# A nanobody against the UPF0102 protein DCP12_04020

The target is DCP12_04020, a UPF0102 family protein from Hyphomicrobiales. Its binding site combines the exposed face of a helix with a neighbouring strand and the loop residues that flank it. The binder is a 119-residue nanobody, numbered sequentially rather than by an antibody scheme.

Target sequence: MKNPKNKQKPDTQNTSKQNKVRRQQAFKQGRRAEAYARWVLCAKGYRLLVRNFRHPLGEVDLILRRGRLLVFVEVKFRADSDASAYAVSPAQWRRISAGARGFVARHPYYAGHVWRFDLFVVAAMGRFQHKKNFWRP

Starting nanobody: EVQLVESGGGLVQPGGSLRLSCAASGRTSSTLLYGWFRQAPGQEREFVALIVVAGGGTDYSDSAKGRFTISRDNAKNTVYLQMNSLKPEDTGVYFCAALLSGRSFLDYWGQGTQVTVSS

Predicted structure:
């Protein structure tokens, strides 16, 4: 993060390049957040089934199981330290739910499993929160 | 390969405290996280606490939250579990485990240290 103490930097000259750097940094941070989530969930006994599951009506970042529990996880990175202010819109949760239904439709073995929708947030300085059962459709 | 050696277990009265240590040696630079687990006789091993090496993030089981604290001394490659307000149901063998880069399971475990909470 830049610290602009004096207004000596010309904003307009860097706009396009700063946007590209921001997108590259966000992509790298998102990949790191997902890896973090996989590490923590593995240690907690969850078994990863699929990453980045895509469906025409939705998508799910991580799908895992533990026994008869099937868990659909949204992974978010927050640059600020206030992870409690993070919100996932109802529309985004509906897309995640649609992805979950698509996954089970393709894998009927899981039709009898209990579903849970979790949020995994990674913040600056390597902090994270695993919020179980964060959304109930 | 990573070797893990637990110590610090013992007998303590309810309400008491213990600090467990897990000394890691070998190829510790490839370790992604460390965890503490416990197992009572006749029961399955259960998760207690974890710490991720990069950034030091931690998480706890519901039974451990608020009473136990995991920490790590990077220079000594040692992971600690501070256990406060101990209860008889905390009795068991406590194991340290490590997840290494490239692995999908906790393949590296210590031998365990016995914790007994009893009057």
């Amino acid at each position: 993060m830049k610290n602009p103490k004096n207004k000596q930097k010309p904003d307009t000259q860097n706009t396009s390049k700063q946007n590209k750097v921001r997108r590259q940094q966000a992509f790298k941070q998102g990949r790191r957040a997902e890896a973090y989530a996989r590490w923590v969930l593995c240690a907690k006994g969850y078994r990863l089934l699929v990453r980045n599951f895509r469906h025409p009506l939705g998508e799910v970042d991580l799908i895992l199981r533990r026994g008869r529990l099937l868990v659909f996880v949204e992974v978010k990175f927050r640059a600020d330290s206030d992870a409690s202010a993070y919100a996932v819109s109802p529309a985004q949760w509906r897309r995640i739910s649609a992805g979950a239904r698509g996954f089970v439709a393709r894998h009927p073995y899981y039709a009898g499993h209990v579903w849970r929708f979790d949020l995994f947030v990674v913040a600056a300085m390597g902090r994270f929160q695993h919020k179980k059962n964060f959304w109930r459709p | 390969e990573v070797q893990l050696v637990e110590s610090g277990g013992g007998l303590v009265q309810p309400g008491g405290s213990l600090r467990l240590s897990c000394a890691a040696s070998g190829r510790t630079s490839s370790t992604l996280l460390y965890g503490w687990f416990r197992q009572a006789p006749g029961q399955e091993r259960e998760f207690v606490a974890l710490i991720v090496v990069a950034g030091g993030g931690t998480d706890y089981s519901d039974s451990a939250k608020g009473r136990f604290t995991i920490s790590r001394d990077n220079a000594k490659n040692t992971v600690y579990l501070q256990m406060n307000s101990l209860k008889p149901e905390d009795t068991g063998v406590y194991f340290c485990a490590a997840l290494l880069s490239g692995r999908s399971f906790l393949d590296y475990w210590g031998q365990g240290t016995q914790v007994t909470v009893s009057s």

All structures and changes in binding described here are computed, not measured. Each design makes replacements in the template, the best nanobody so far, and is compared with it.

At the start, binder Leu32, Leu33, Val52 and Leu99 gather around Trp39 of the target helix. Binder Phe47 and Leu50 lie against target Lys44, which forms a salt bridge with binder Asp59.

## CDR2 and its surroundings

The predicted effect of p.Gly55Ser/p.Asp59Glu on binding is strongly negative. In the template, Gly55 grazes target Met125 and Gly126, while Asp59 pairs with target Lys44 and rests on Phe128. Glutamate keeps the charge but carries it one methylene further, which may spoil that fit. No reliable complex emerges, so the new contacts are unknown.

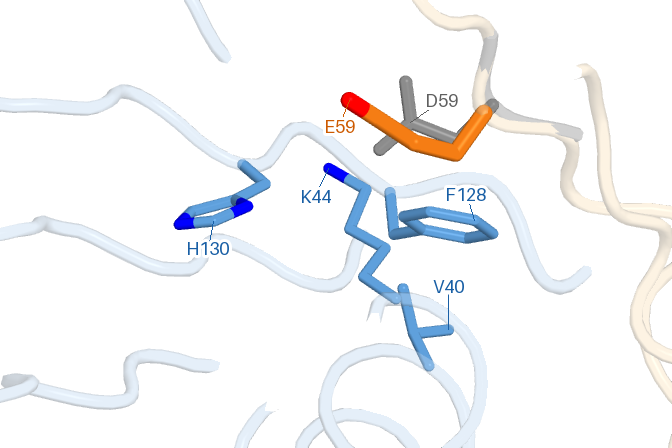
Close-up of p.Asp59Glu, laid onto the template's pose near target Lys44 and Phe128, with the old side chain gray, the new one orange and target residues blue. In every panel, a dashed line is a polar contact in that particular model; a bond that most other predictions lack is treated as absent in the text.

Next, p.Val52Phe/p.Thr58Ile is examined, and predicted binding is greatly diminished. Val52 sits among target Tyr36, Trp39 and Phe128, whereas Thr58 only brushes Phe128. A rigid phenyl ring may be too bulky for this aromatic enclosure, although without a credible pose the two replacements cannot be separated.

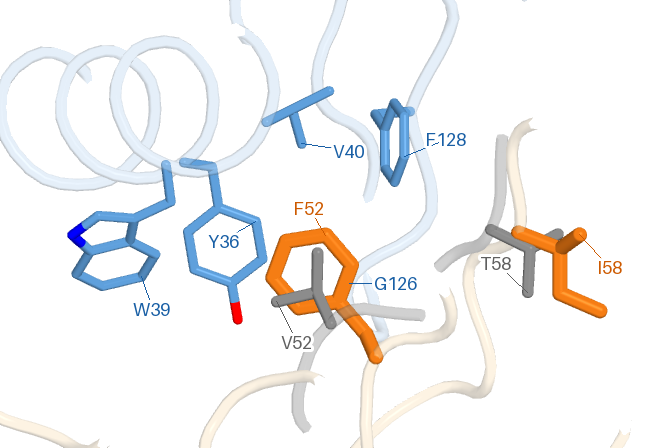
Close-up of p.Val52Phe/p.Thr58Ile with target Tyr36, Trp39 and Phe128.

Relative to the template, p.Val52Met/p.Gly56Ile makes the modelled interaction neither stronger nor weaker. Flexible Met52 keeps target Tyr36 and Trp39 but loses Phe128. Where Gly56 has no steady partner, Ile56 lies against target Met125 and Arg127 and makes a backbone hydrogen bond to Met125. Binder Leu106 also reaches target Ala43. Gains and losses may cancel, and the template stays.

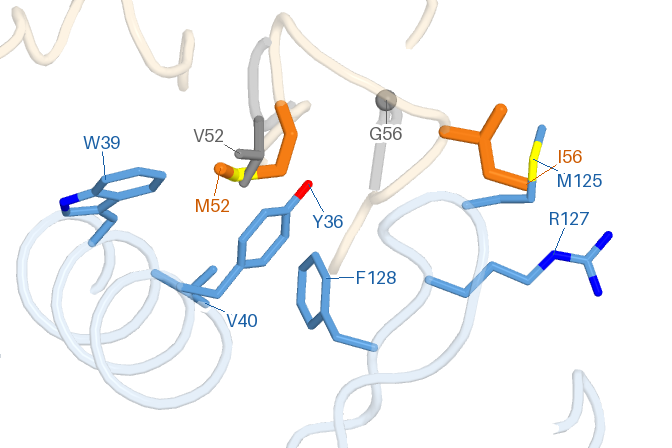
Close-up of p.Val52Met/p.Gly56Ile with target Tyr36, Trp39, Met125, Arg127 and Phe128.

The p.Leu50Thr/p.Phe105Trp design shows sharply reduced predicted binding. Leu50 covers target Val40 and Lys44, and Phe105 in CDR3 skims target Cys42. Threonine offers less nonpolar surface and tryptophan needs more room. Either could explain why the model finds no convincing arrangement.

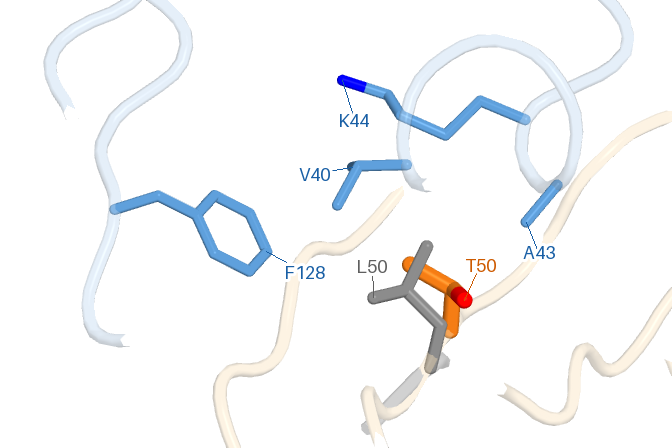
Close-up of p.Leu50Thr with target Val40, Ala43, Lys44 and Phe128.

Against the template, p.Gly55His/p.Asp59Glu greatly weakens the computed association, leaving no dependable pose. Histidine adds a ring where glycine skirts target Met125 and Gly126. The recurrence of Glu59 casts suspicion on lengthening the partner of target Lys44, but does not isolate it.

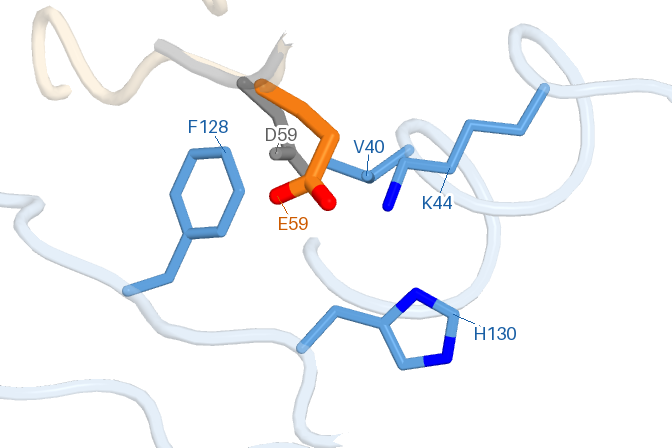
Close-up of p.Asp59Glu, laid onto the template's pose, with target Val40, Lys44, Phe128 and His130.

The effect of p.Gly56Glu/p.Ser104Phe on modelled binding is strongly negative. Gly56 has no steady contact, and Ser104 in CDR3 only just meets target Cys42. Since position 56 has accepted isoleucine, the trouble may be the new charge or the bulk at 104. The complex is too uncertain to tell.

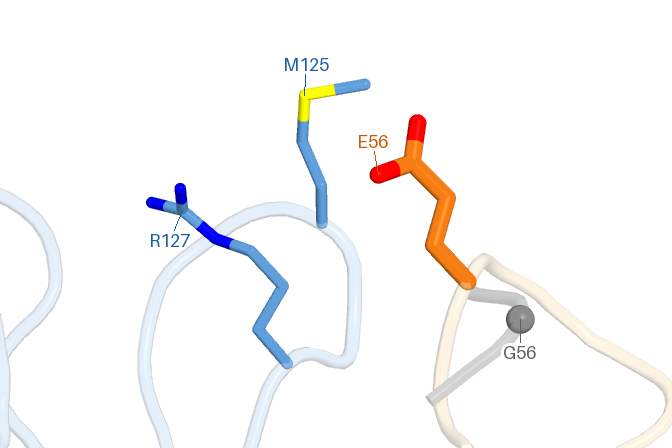
Close-up of p.Gly56Glu with target Met125 and Arg127.

With p.Val52Asn/p.Gly57Leu, predicted binding is much diminished and no trustworthy pose remains. Asparagine brings a polar amide to valine's place among the target's aromatic rings, where it may lack hydrogen-bond partners. Leucine could also crowd target Gly126 and Phe128, which Gly57 lightly touches.

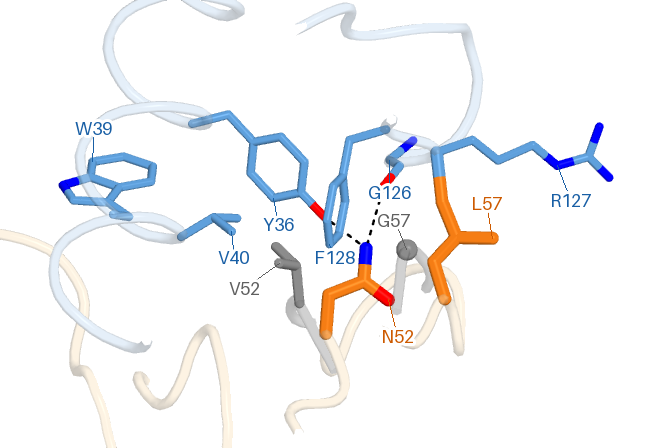
Close-up of p.Val52Asn/p.Gly57Leu with target Tyr36, Trp39, Gly126 and Phe128.

Relative to the template, p.Leu50Tyr/p.Gly55Val makes the predicted interaction far weaker, with no settled complex. Tyrosine may overfill leucine's space against target Val40 and Lys44, while branched valine restricts a flexible backbone beside target Met125. The starting nanobody remains the template.

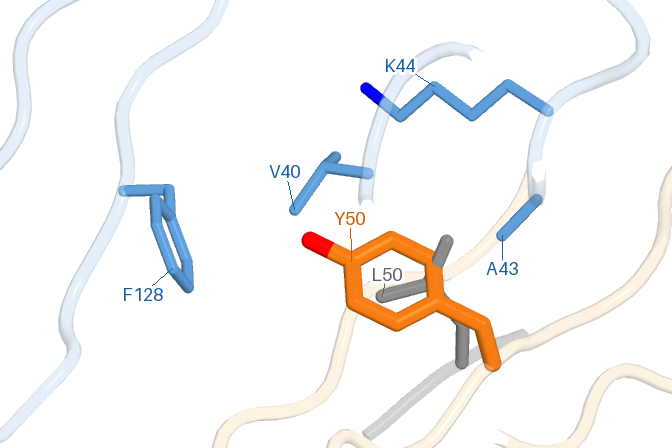
Close-up of p.Leu50Tyr with target Val40, Ala43, Lys44 and Phe128.

## CDR3 along the helix

The p.Leu99Phe/p.Ser101Ala design shows improved predicted binding and becomes the template. Leu99 lies on target Trp39, whereas Phe99 settles over Ala43, whose small side chain leaves room for a ring. Position 101 has no steady contact before or after.

The surroundings shift too. Binder Leu33 and Val52 leave target Trp39, Leu33 gains Val40, and Leu50 gains Phe128. Framework Asp62 forms a salt bridge with target Lys132. The benefit may therefore come from reseating the whole interface.

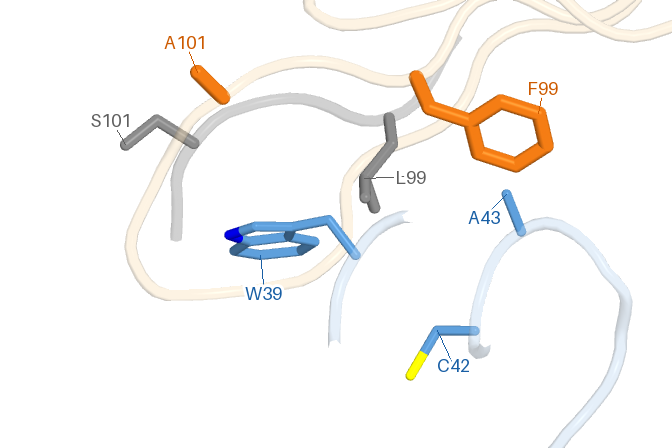
Close-up of p.Leu99Phe/p.Ser101Ala with target Trp39, Cys42 and Ala43.

## CDR2 beside the strand

Compared with the template, p.Val52Ala/p.Gly57Thr strengthens the computed association, and both replacements are carried forward. Ala52 only brushes target Tyr36 and Phe128, which valine packs against. Thr57 turns glycine's glancing contact into packing on target Phe128 and a hydrogen bond to its backbone.

Binder Gly55 gains a backbone hydrogen bond with target Met125, and Ala101 reaches target Trp39, while Leu33 loses Ala43 and Leu50 loses Val40. Less bulk at 52 plausibly lets the loop approach the strand, where threonine offers both a hydroxyl and a methyl group.

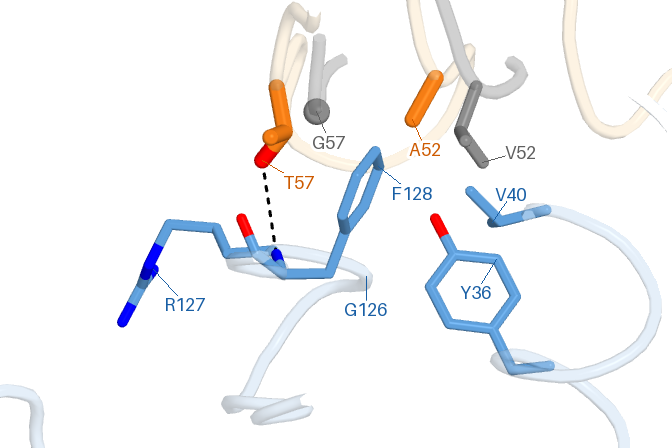
Close-up of p.Val52Ala/p.Gly57Thr with target Tyr36, Gly126, Arg127 and Phe128.

## The face of the helix

The predicted effect of p.Leu32Ile/p.Phe105Leu on binding is positive, and this design becomes the template. In CDR1, Ile32 keeps target Trp39 but gives up the contact with Tyr36 that Leu32 has by now acquired. Leu105 covers target Trp39, Cys42 and Ala43, just as Phe105 does in the preceding template. Aliphatic leucine may fit more easily, but the contacts alone do not explain the gain.

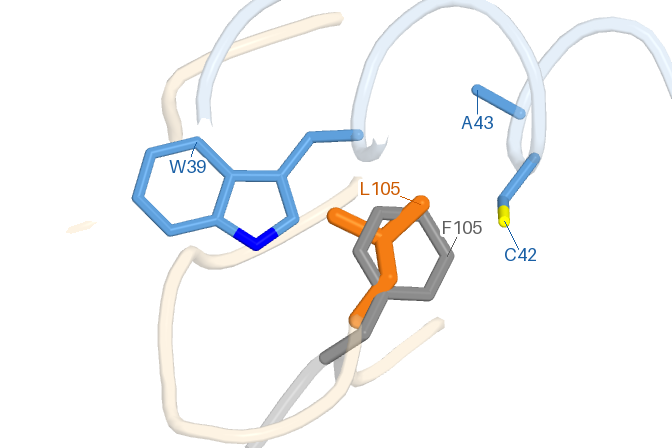
Close-up of p.Phe105Leu with target Trp39, Cys42 and Ala43.

When p.Leu50Trp/p.Phe99Val is examined, predicted binding is severely diminished and no reliable pose is found. Tryptophan may crowd target Lys44, where Leu50 rests, and valine may be too short to reach target Ala43 as Phe99 does. Smaller and larger residues at 50 have now both fared badly, though always alongside another replacement.

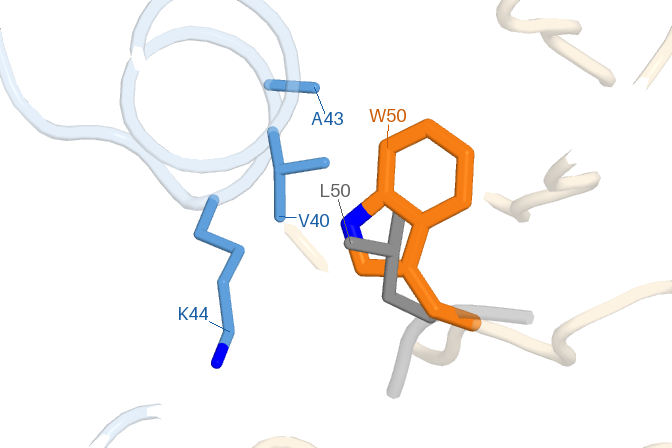
Close-up of p.Leu50Trp with target Val40, Ala43 and Lys44.

## The CDR2 tip and the Met125 loop

Relative to the template, p.Gly55Ser/p.Asp107Arg leaves the modelled interaction about as strong. Ser55 trades glycine's hydrogen bond with target Met125 for one to the Gly126 backbone, and lies against Gly126 and Arg127. Arg107 bonds to the backbone of target Cys42, where aspartate has no steady partner. Binder Thr57, however, loses its bond to target Phe128. The template is retained.

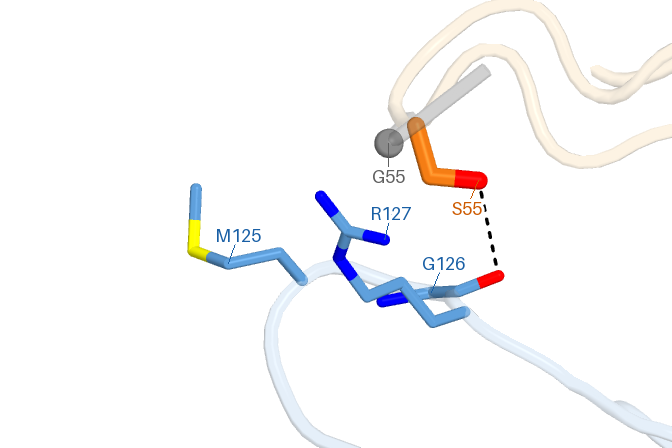
Close-up of p.Gly55Ser with target Met125, Gly126 and Arg127.

The p.Ala54Ser/p.Gly55Ser design shows essentially unchanged predicted binding and is not adopted. Like alanine, Ser54 only grazes the target around Met125 and Gly126. Ser55 again bonds to target Gly126 while the Thr57 bond disappears, suggesting that the two compete for the loop's position.

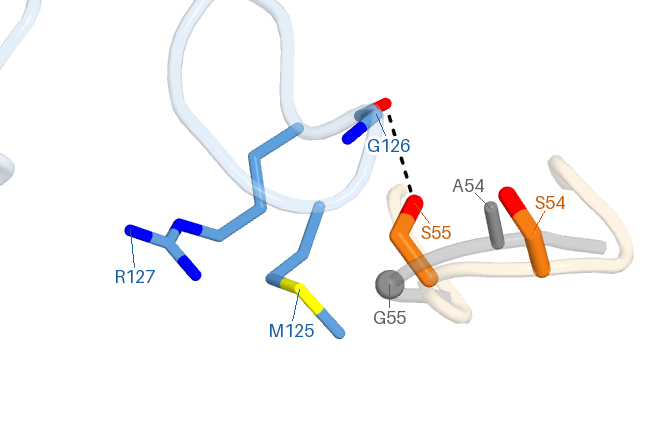
Close-up of p.Ala54Ser/p.Gly55Ser with target Met125, Gly126 and Arg127.

Against the template, p.Gly55Ser/p.Arg103Pro does not appreciably alter the computed association. Neither arginine nor proline at 103 holds a steady contact, and Ser55 repeats its exchange of hydrogen bonds. This tolerance points to Glu59 as the cause of the earlier loss with Ser55, although the template has since changed.

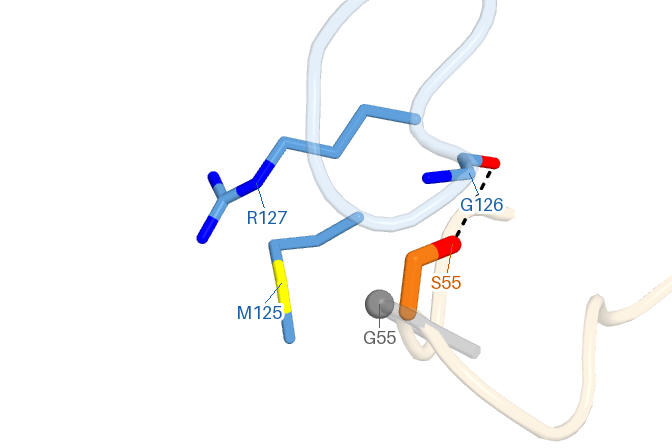
Close-up of p.Gly55Ser beside target Met125, Gly126 and Arg127.

## The interface as a whole

The best design carries p.Leu32Ile/p.Val52Ala/p.Gly57Thr/p.Leu99Phe/p.Ser101Ala/p.Phe105Leu. It is predicted to bind far better than the starting nanobody, with a confidently modelled interface.

Final nanobody: EVQLVESGGGLVQPGGSLRLSCAASGRTSSTILYGWFRQAPGQEREFVALIAVAGGTTDYSDSAKGRFTISRDNAKNTVYLQMNSLKPEDTGVYFCAAFLAGRSLLDYWGQGTQVTVSS

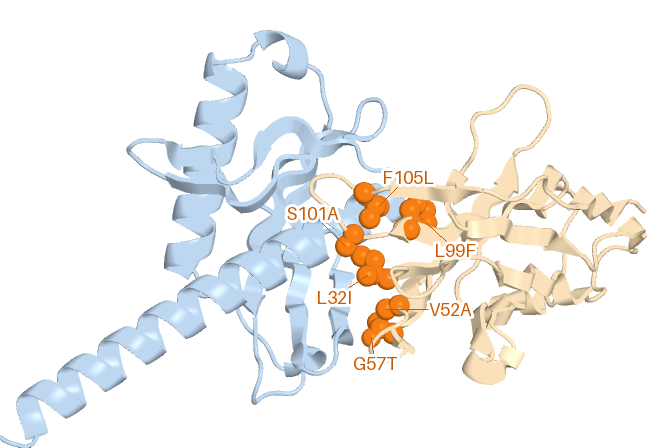
The whole final complex, with the target pale blue, the binder pale orange and side chains that differ from the start as orange spheres.

On the target helix, the predictions favor nonpolar cover: binder Ile32 and Ala101 on Trp39, Leu33 on Val40, Phe99 on Ala43, and Leu105 across Trp39, Cys42 and Ala43. Target Lys44 suits binder Phe47 and Leu50 for packing and the short acid Asp59 for its charge, while binder Asp62 pairs with target Lys132.

Along the strand, they favor a compact CDR2 that bonds to the target backbone, with a small nonpolar residue at 52, glycine or serine at 55, and threonine at 57 against target Phe128. Because replacements come in pairs, the cautions are inferences. The predictions argue against replacing Leu50, lengthening Asp59, shrinking Phe99 to valine, or putting an aromatic ring or a polar amide at 52.